Fitting a helical minibinder to a Microvirgula STAS domain

How can a small protein cover an oily surface without burying polar groups that have no partner? This site on a STAS domain-containing protein from Microvirgula poses that problem: its helices present leucines, alanines and aromatic rings alongside arginines and exposed backbone. All structures and binding outcomes here come from computer prediction, with no laboratory measurement.

Target sequence: MRSWPPRAVPDMSERLALPTRVTLADSAALLRTLTPAVARDDCVLDWSAVESADSSALALVFGLQRAATAAGRQLTLTALPNGLATLAQLYGVEHFVSQAD

Starting binder sequence: NNMSKLKALKKRLKRYKKGKKNEIKEMKKDPKYTPDMIEVVKDFYDILIAVQEAKIAALEAEEENQ

Backbone model:
Amino acid sequence: MRSWPPRAVPDMSERLALPTRVTLADSAALLRTLTPAVARDDCVLDWSAVESADSSALALVFGLQRAATAAGRQLTLTALPNGLATLAQLYGVEHFVSQAD
Amino acid sequence: NNMSKLKALKKRLKRYKKGKKNEIKEMKKDPKYTPDMIEVVKDFYDILIAVQEAKIAALEAEEENQ
């Protein structure tokens, strides 16, 4: 077969499932622990379990995306809560939280 | 159009810079905020500021080329 599959094969990415609560202390800890993972591999940051988040969750996204980009890796977001997407738009940074789907 | 956008962006940028300074100052007074938590807030504002600065620079470059 001469056609190639897309280079972005989702099952080759590491899935990082976030906890139910992502507030300031959580975001600080997650940034520390997940930064090596997003620098090492293409990752999917999965928000489906998240029930509570504040604006610090945007800082988590920014920091992880910066680390991935610096390492030449892809970081995608799935199931981003609508409230967080709205908050990103209010801050004028909605393009940083665009989802793959 | 672009002048209205530019004015709004500069107002937003000024608000974010002031918010950063004030919020970090208040957090440092409160011992429940760890250095890691303060750094997260600093990075949050730094990204907001950088994005607005880039948008402003792009609009100013467009105006200069008209």

The binder's second helix supplies most of the initial contacts. Every mutation is in the binder, and each candidate is compared with the reference, the best design so far.

1. What happens with leucine in place of Tyr16, isoleucine in place of Tyr33 and asparagine in place of Gln52? Prediction: the combination is harmful. Leu16, in the first helix, still touches target Tyr91 but has no hydroxyl to bond to its backbone. Ile33, in the loop, only grazes target Leu24, while Asn52 preserves a hydrogen bond to the Tyr91 backbone. Losing aromatic surface may be the cost.

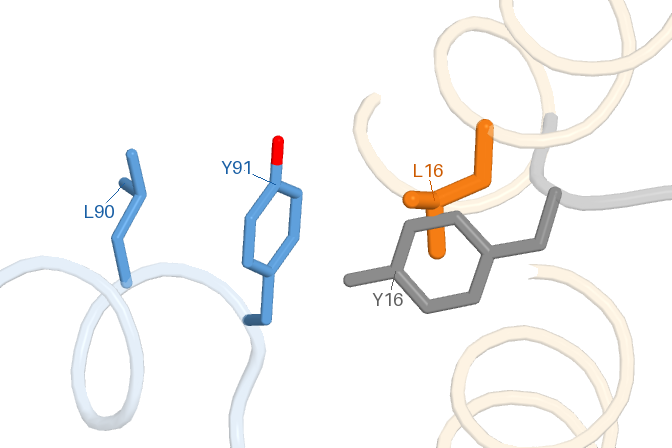
Leucine in place of Tyr16 near target Leu90 and Tyr91, with the old side chain gray, the new one orange and target residues blue. In every panel, a dashed line is a polar contact in that particular model; the text counts only contacts that most of the models share.

2. What about glutamate in place of Asp36, leucine in place of Val40 and alanine in place of Asn65? Prediction: these mutations are helpful, and all enter the reference. Glu36 keeps the salt bridge to target Arg32 and also lies against it. Val40 touches target Leu24 and Ala28, whereas the longer Leu40 reaches Ser27, Ala28 and Ala59, plausibly filling space above these small side chains. Position 65 makes no lasting contact either way.

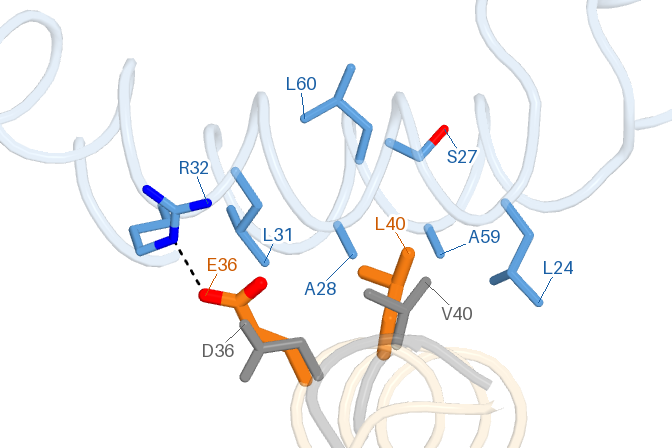
Leucine in place of Val40 and glutamate in place of Asp36, near target Ser27, Ala28, Arg32 and Ala59.

3. How does the binder fare with leucine in place of Tyr16 and valine in place of Leu40? Prediction: the pair is harmful. Leu16 loses hold of target Tyr91, and Val40 retreats from target Ser27 and Ala59. Binder Gln52 also loses its hydrogen bond, suggesting that the loosening spreads.

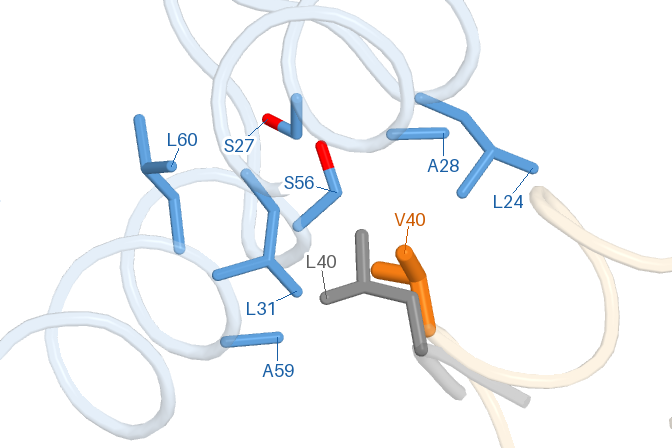
Valine in place of Leu40, near target Leu24, Ser27, Ala28 and Ala59.

4. What follows from tyrosine in place of Met37, phenylalanine in place of Val51 and leucine in place of Lys55? Prediction: this set is very harmful, leaving no reliable binding arrangement. The new rings may crowd the target at Leu24 and Ala25, beside position 37, or at Val93 and Phe96, beside position 51. Leucine also cannot reproduce lysine's hydrogen bond to the backbone of target Gly92.

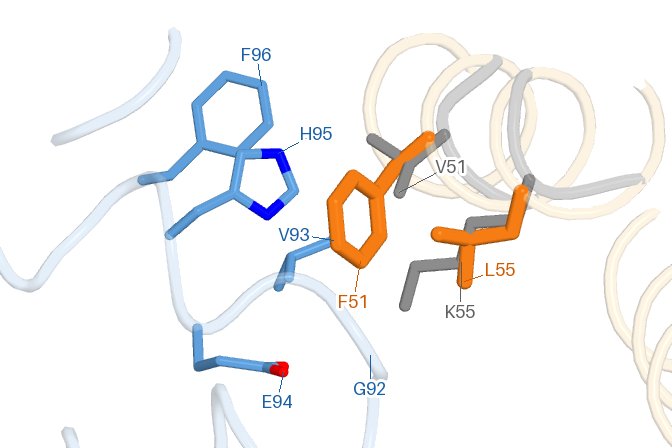
Phenylalanine in place of Val51 and leucine in place of Lys55, overlaid on the earlier pose near target Gly92, Val93 and Phe96.

5. Suppose we put asparagine in place of both Leu40 and Ile47? Prediction: the effect is severely harmful, and the binder's placement becomes uncertain. In the reference, Ile47 meets target Phe62 and Phe96. Amides at these largely nonpolar spots would probably shed water without finding replacement hydrogen bonds.

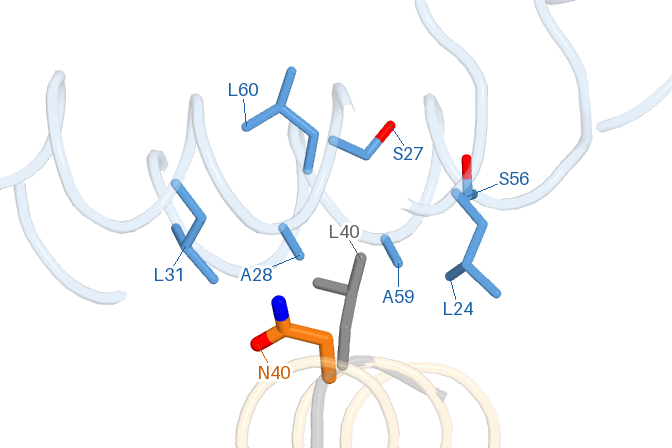
Asparagine in place of Leu40, overlaid on the earlier pose near target Ser27, Ala28 and Ala59.

6. What of alanine in place of Arg12, phenylalanine in place of Leu40 and isoleucine in place of Val51? Prediction: together they are very harmful, with no dependable complex. Arg12 only brushes target Leu90 to Gly92 in the reference, so extra bulk at the closely fitted positions 40 and 51 seems the likelier cause.

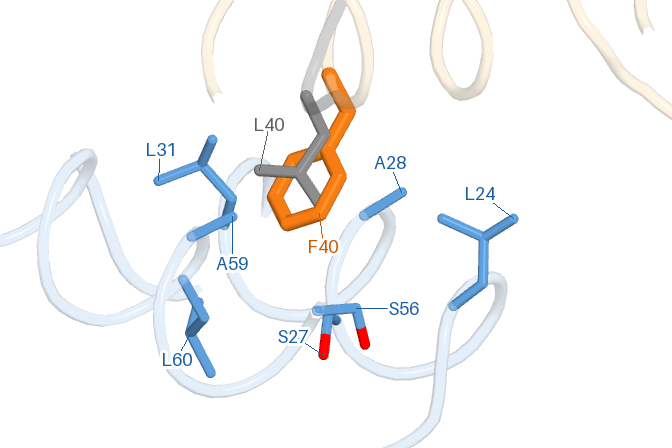
Phenylalanine in place of Leu40, near target Ser27, Ala28, Leu31 and Ala59.

7. How do glutamine in place of Met27, aspartate in place of Glu36 and lysine in place of Leu48 work together? Prediction: they are strongly harmful. Position 27 remains marginal, and Asp36 loses the salt bridge to target Arg32. Lys48 keeps target Tyr91 but loses Val93, and the hydrogen bonds from binder Gln52 and Lys55 disappear. A charge in this oily patch may unseat its neighbors.

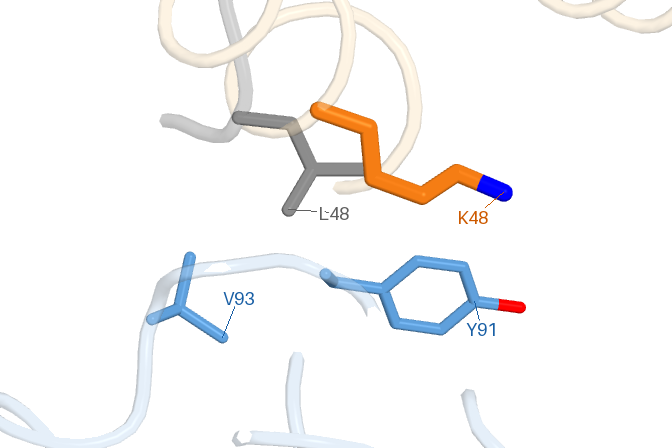
Lysine in place of Leu48, near target Tyr91 and Val93.

8. What comes of tryptophan in place of Tyr33, glycine in place of Asp43 and valine in place of Phe44? Prediction: a very harmful result, without a trustworthy pose. Valine probably cannot span target Leu58, Ala59, Phe62 and Tyr91 as Phe44 does. Glycine removes the salt bridge to target Arg66 and tends to weaken helices, while tryptophan adds bulk beside target Leu24.

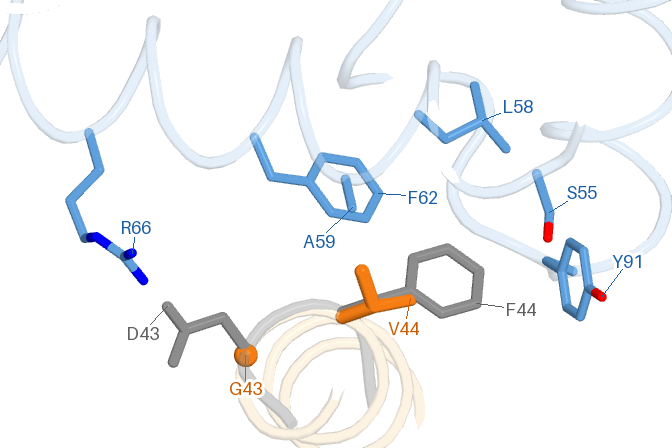
Valine in place of Phe44 and glycine in place of Asp43, overlaid on the earlier pose near target Leu58, Phe62, Arg66 and Tyr91.

9. And glutamine in place of Arg12 with alanine in place of Tyr16? Prediction: harmful. Neither new residue stays in touch with the target, and binder Leu48 slips off target Val93. Leaving target Tyr91 without its neighboring ring is a plausible explanation.

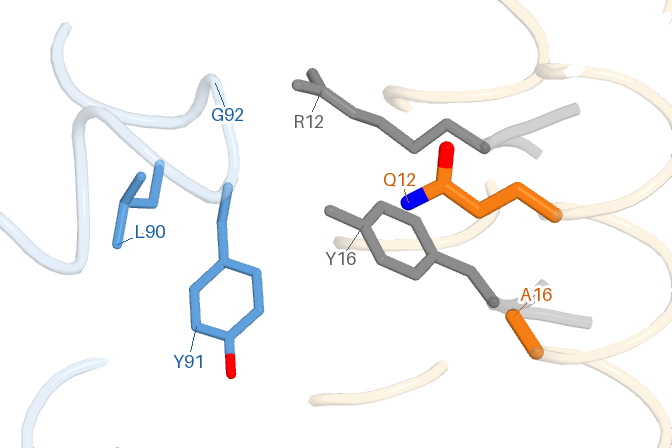
Glutamine in place of Arg12 and alanine in place of Tyr16, near target Leu90, Tyr91 and Gly92.

10. What is the effect of glutamine in place of Leu40 and asparagine in place of Gln52? Prediction: it is highly harmful, and the binder finds no convincing position. Since Asn52 keeps its hydrogen bond in candidate 1, suspicion falls on polar Gln40 facing the target's alanines.

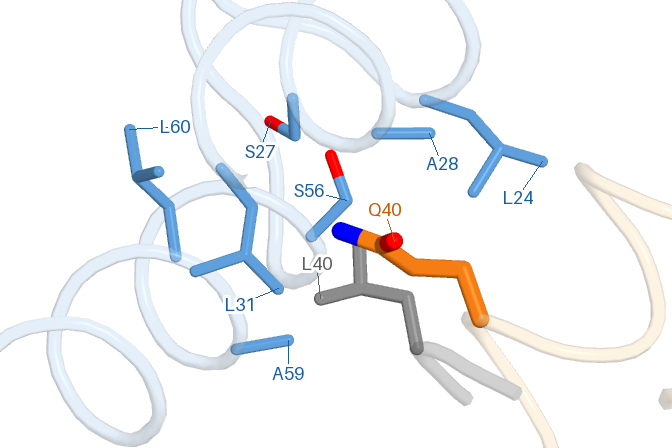
Glutamine in place of Leu40, near target Ser27, Ala28 and Ala59.

11. What if we use tyrosine in place of Met37, methionine in place of Ile47 and phenylalanine in place of Leu48? Prediction: the trio is very harmful, and the docking is unresolved. All are largely hydrophobic, so shape may matter: rigid rings might not fit against target Leu24 and Ala25, or Tyr91 and Val93.

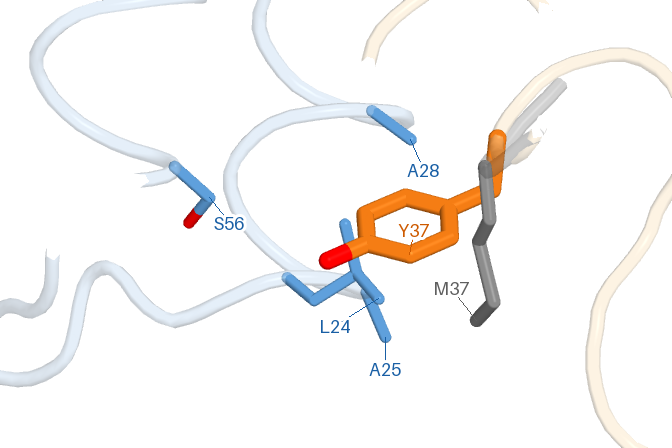
Tyrosine in place of Met37, overlaid on the earlier pose near target Leu24, Ala25 and Ala28.

12. How about alanine in place of Arg12 and aspartate in place of Glu36? Prediction: the pair is harmless, about level with the reference, which stays. Ala12 gives up only glancing contacts, and Asp36 retains the salt bridge to target Arg32. Binder Tyr16 loses its hydrogen bond at little apparent cost. The tolerance for aspartate points to Leu40 as the likelier source of candidate 2's gain.

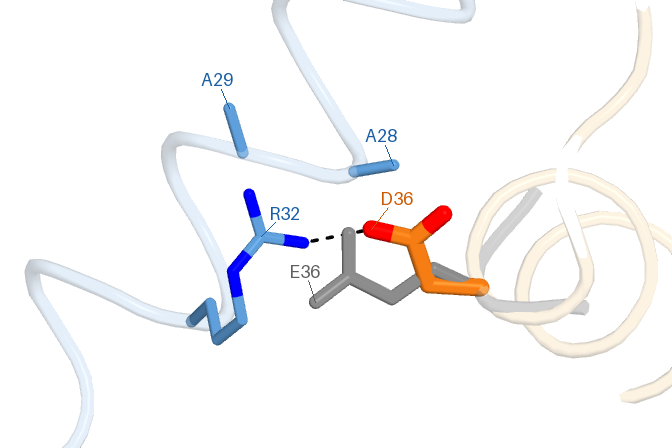
Aspartate in place of Glu36, near target Ala28, Ala29 and Arg32.

13. What results from phenylalanine in place of Tyr16 and alanine in place of Ile47? Prediction: this is helpful, and both join the reference. Phe16 keeps a ring against target Tyr91, whose backbone now accepts a hydrogen bond from binder Arg12, so the hydroxyl appears dispensable. Ala47 retains target Phe62 but loses Phe96; these contacts do not explain a gain.

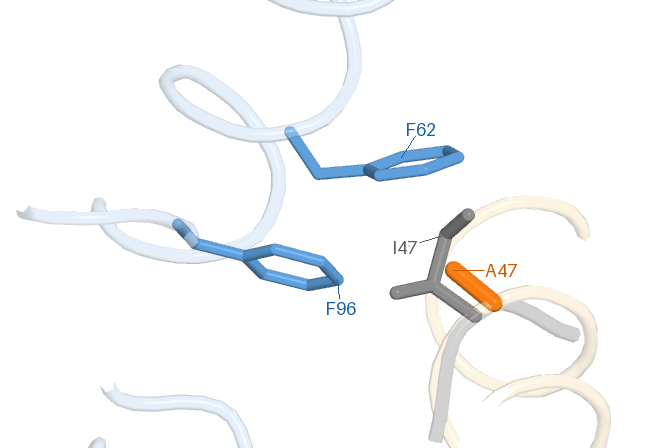
Alanine in place of Ile47, near target Phe62 and Phe96.

14. Now, what about phenylalanine in place of Leu40 and leucine in place of Phe44? Prediction: the exchange is very harmful. Phe40 touches more of the target, including Leu31, Ser56 and Leu60, but Leu44 loses Leu58, Tyr91 and Phe96. Binder Asp43's salt bridge and Arg12's hydrogen bond also go. Moving the ring may shift the helix, so wider contact at one position need not mean a better fit.

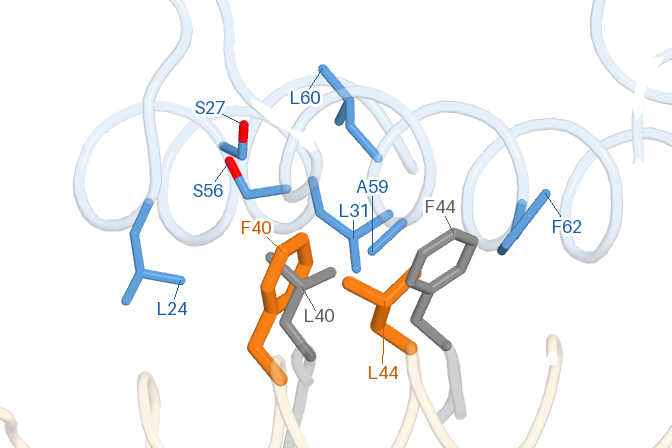
Phenylalanine in place of Leu40 and leucine in place of Phe44, near target Leu31, Ala59, Leu60 and Phe62.

15. What do glutamine in place of Met37 and phenylalanine in place of Ala47 do? Prediction: they are helpful, and both are carried forward. Gln37 preserves contact with target Leu24 and Ala25. Phe47 extends beyond target Phe62 to Val93 and Phe96. Covering this hydrophobic cluster plausibly outweighs losing the salt bridge between binder Asp43 and target Arg66.

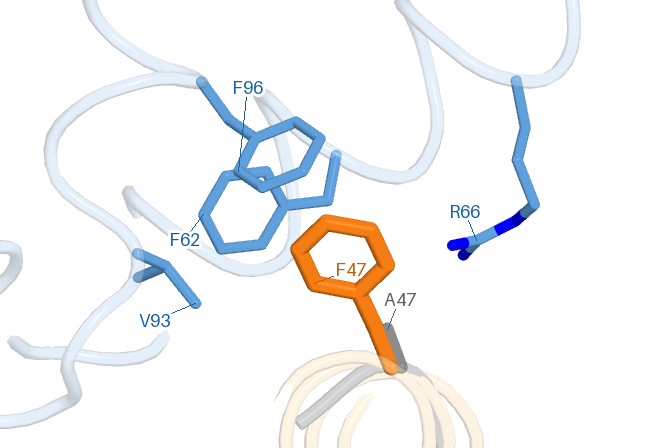
Phenylalanine in place of Ala47, near target Phe62, Arg66, Val93 and Phe96.

16. What happens with valine in place of Leu40 and alanine in place of Phe47? Prediction: the change is strongly harmful. Val40 holds only target Ala28, and Ala47 only target Phe62. Binder Leu48 picks up Phe62, apparently too little to compensate for the emptied space.

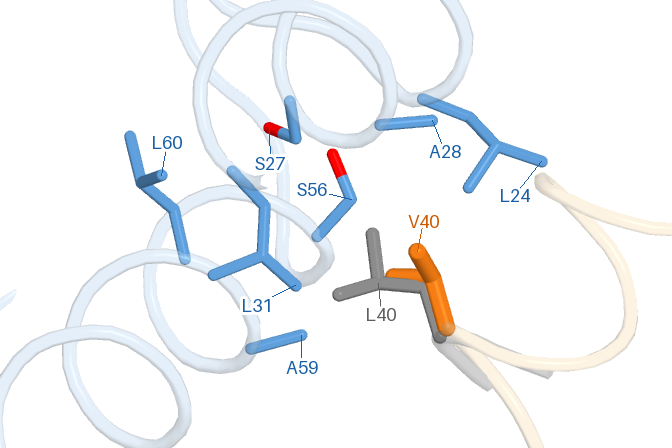
Valine in place of Leu40, near target Ser27, Ala28 and Ala59.

17. What about alanine in place of both Arg12 and Phe47? Prediction: very harmful. Position 47 loses target Val93 and Phe96, and position 12 loses its hydrogen bond to the backbone of target Leu90. The mutation shared with candidate 16 implicates the missing ring, though Arg12 may matter more here than in candidate 12.

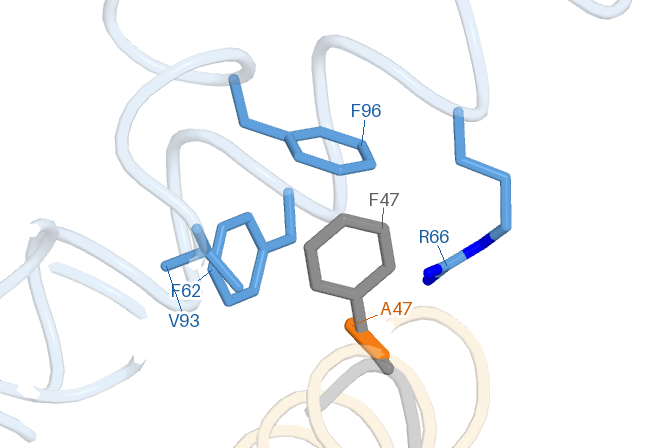
Alanine in place of Phe47, near target Phe62, Val93 and Phe96.

18. How do tryptophan in place of Gln37 and phenylalanine in place of Leu48 fare? Prediction: they are severely harmful, leaving the binding mode in doubt. As in candidate 11, rings at both positions may overcrowd the target near Leu24 and Tyr91, but neither is tested alone.

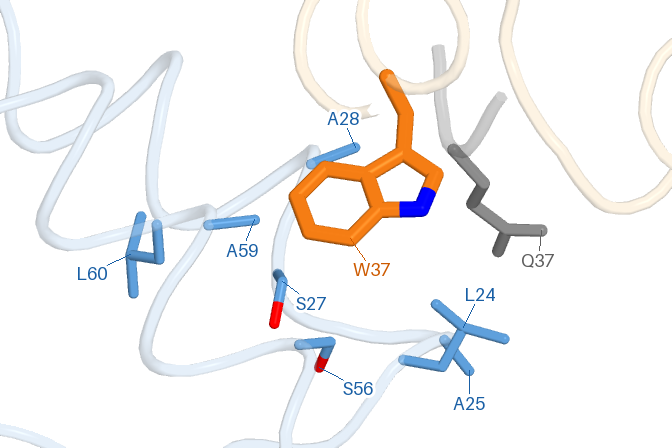
Tryptophan in place of Gln37, near target Leu24, Ala25 and Ala28.

19. What follows from leucine in place of Phe16, lysine in place of Glu36 and methionine in place of Phe47? Prediction: a very harmful outcome, with no well-defined complex. Rings vanish from beside target Tyr91 and the Phe62 cluster, while lysine brings a like charge near target Arg32. Any of these could contribute.

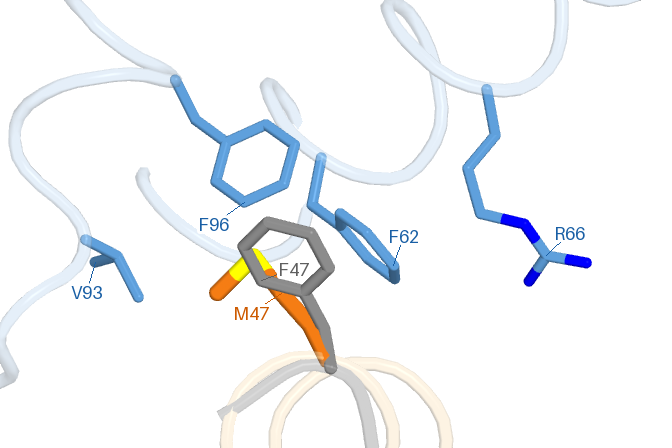
Methionine in place of Phe47, near target Phe62, Val93 and Phe96.

The best design is candidate 15, whose confidently modelled interface is predicted to be far better than the starting one. It carries the mutations Phe16, Glu36, Gln37, Leu40, Phe47 and Ala65.

Final binder sequence: NNMSKLKALKKRLKRFKKGKKNEIKEMKKDPKYTPEQIELVKDFYDFLIAVQEAKIAALEAEEEAQ

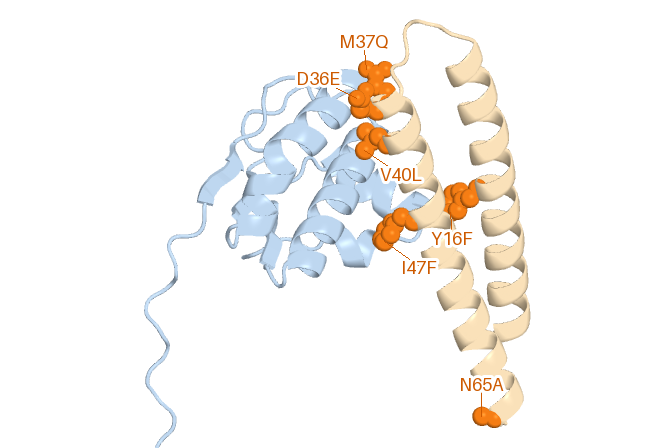
The final complex, with the target pale blue, the binder pale orange and side chains that differ from the start as orange spheres.

What does this target want? The predictions favor a hydrophobic stripe along the binder's second helix: Leu40 over target Ala28 and Ala59, Phe44 between Leu58, Phe62 and Tyr91, Phe47 against Phe62, Val93 and Phe96, and Leu48 and Val51 beside Val93. Around it, they favor a ring at binder position 16 against target Tyr91, Tyr33 and a flexible residue at 37 beside target Leu24, and Arg12 and Lys55 bonding to the target's backbone. Salt bridges appear less important. Although mutations are only tested in groups, the predictions argue against polar or charged residues in the stripe, shrinking Leu40, Phe44 or Phe47, and rings at 37, 40, 48 or 51.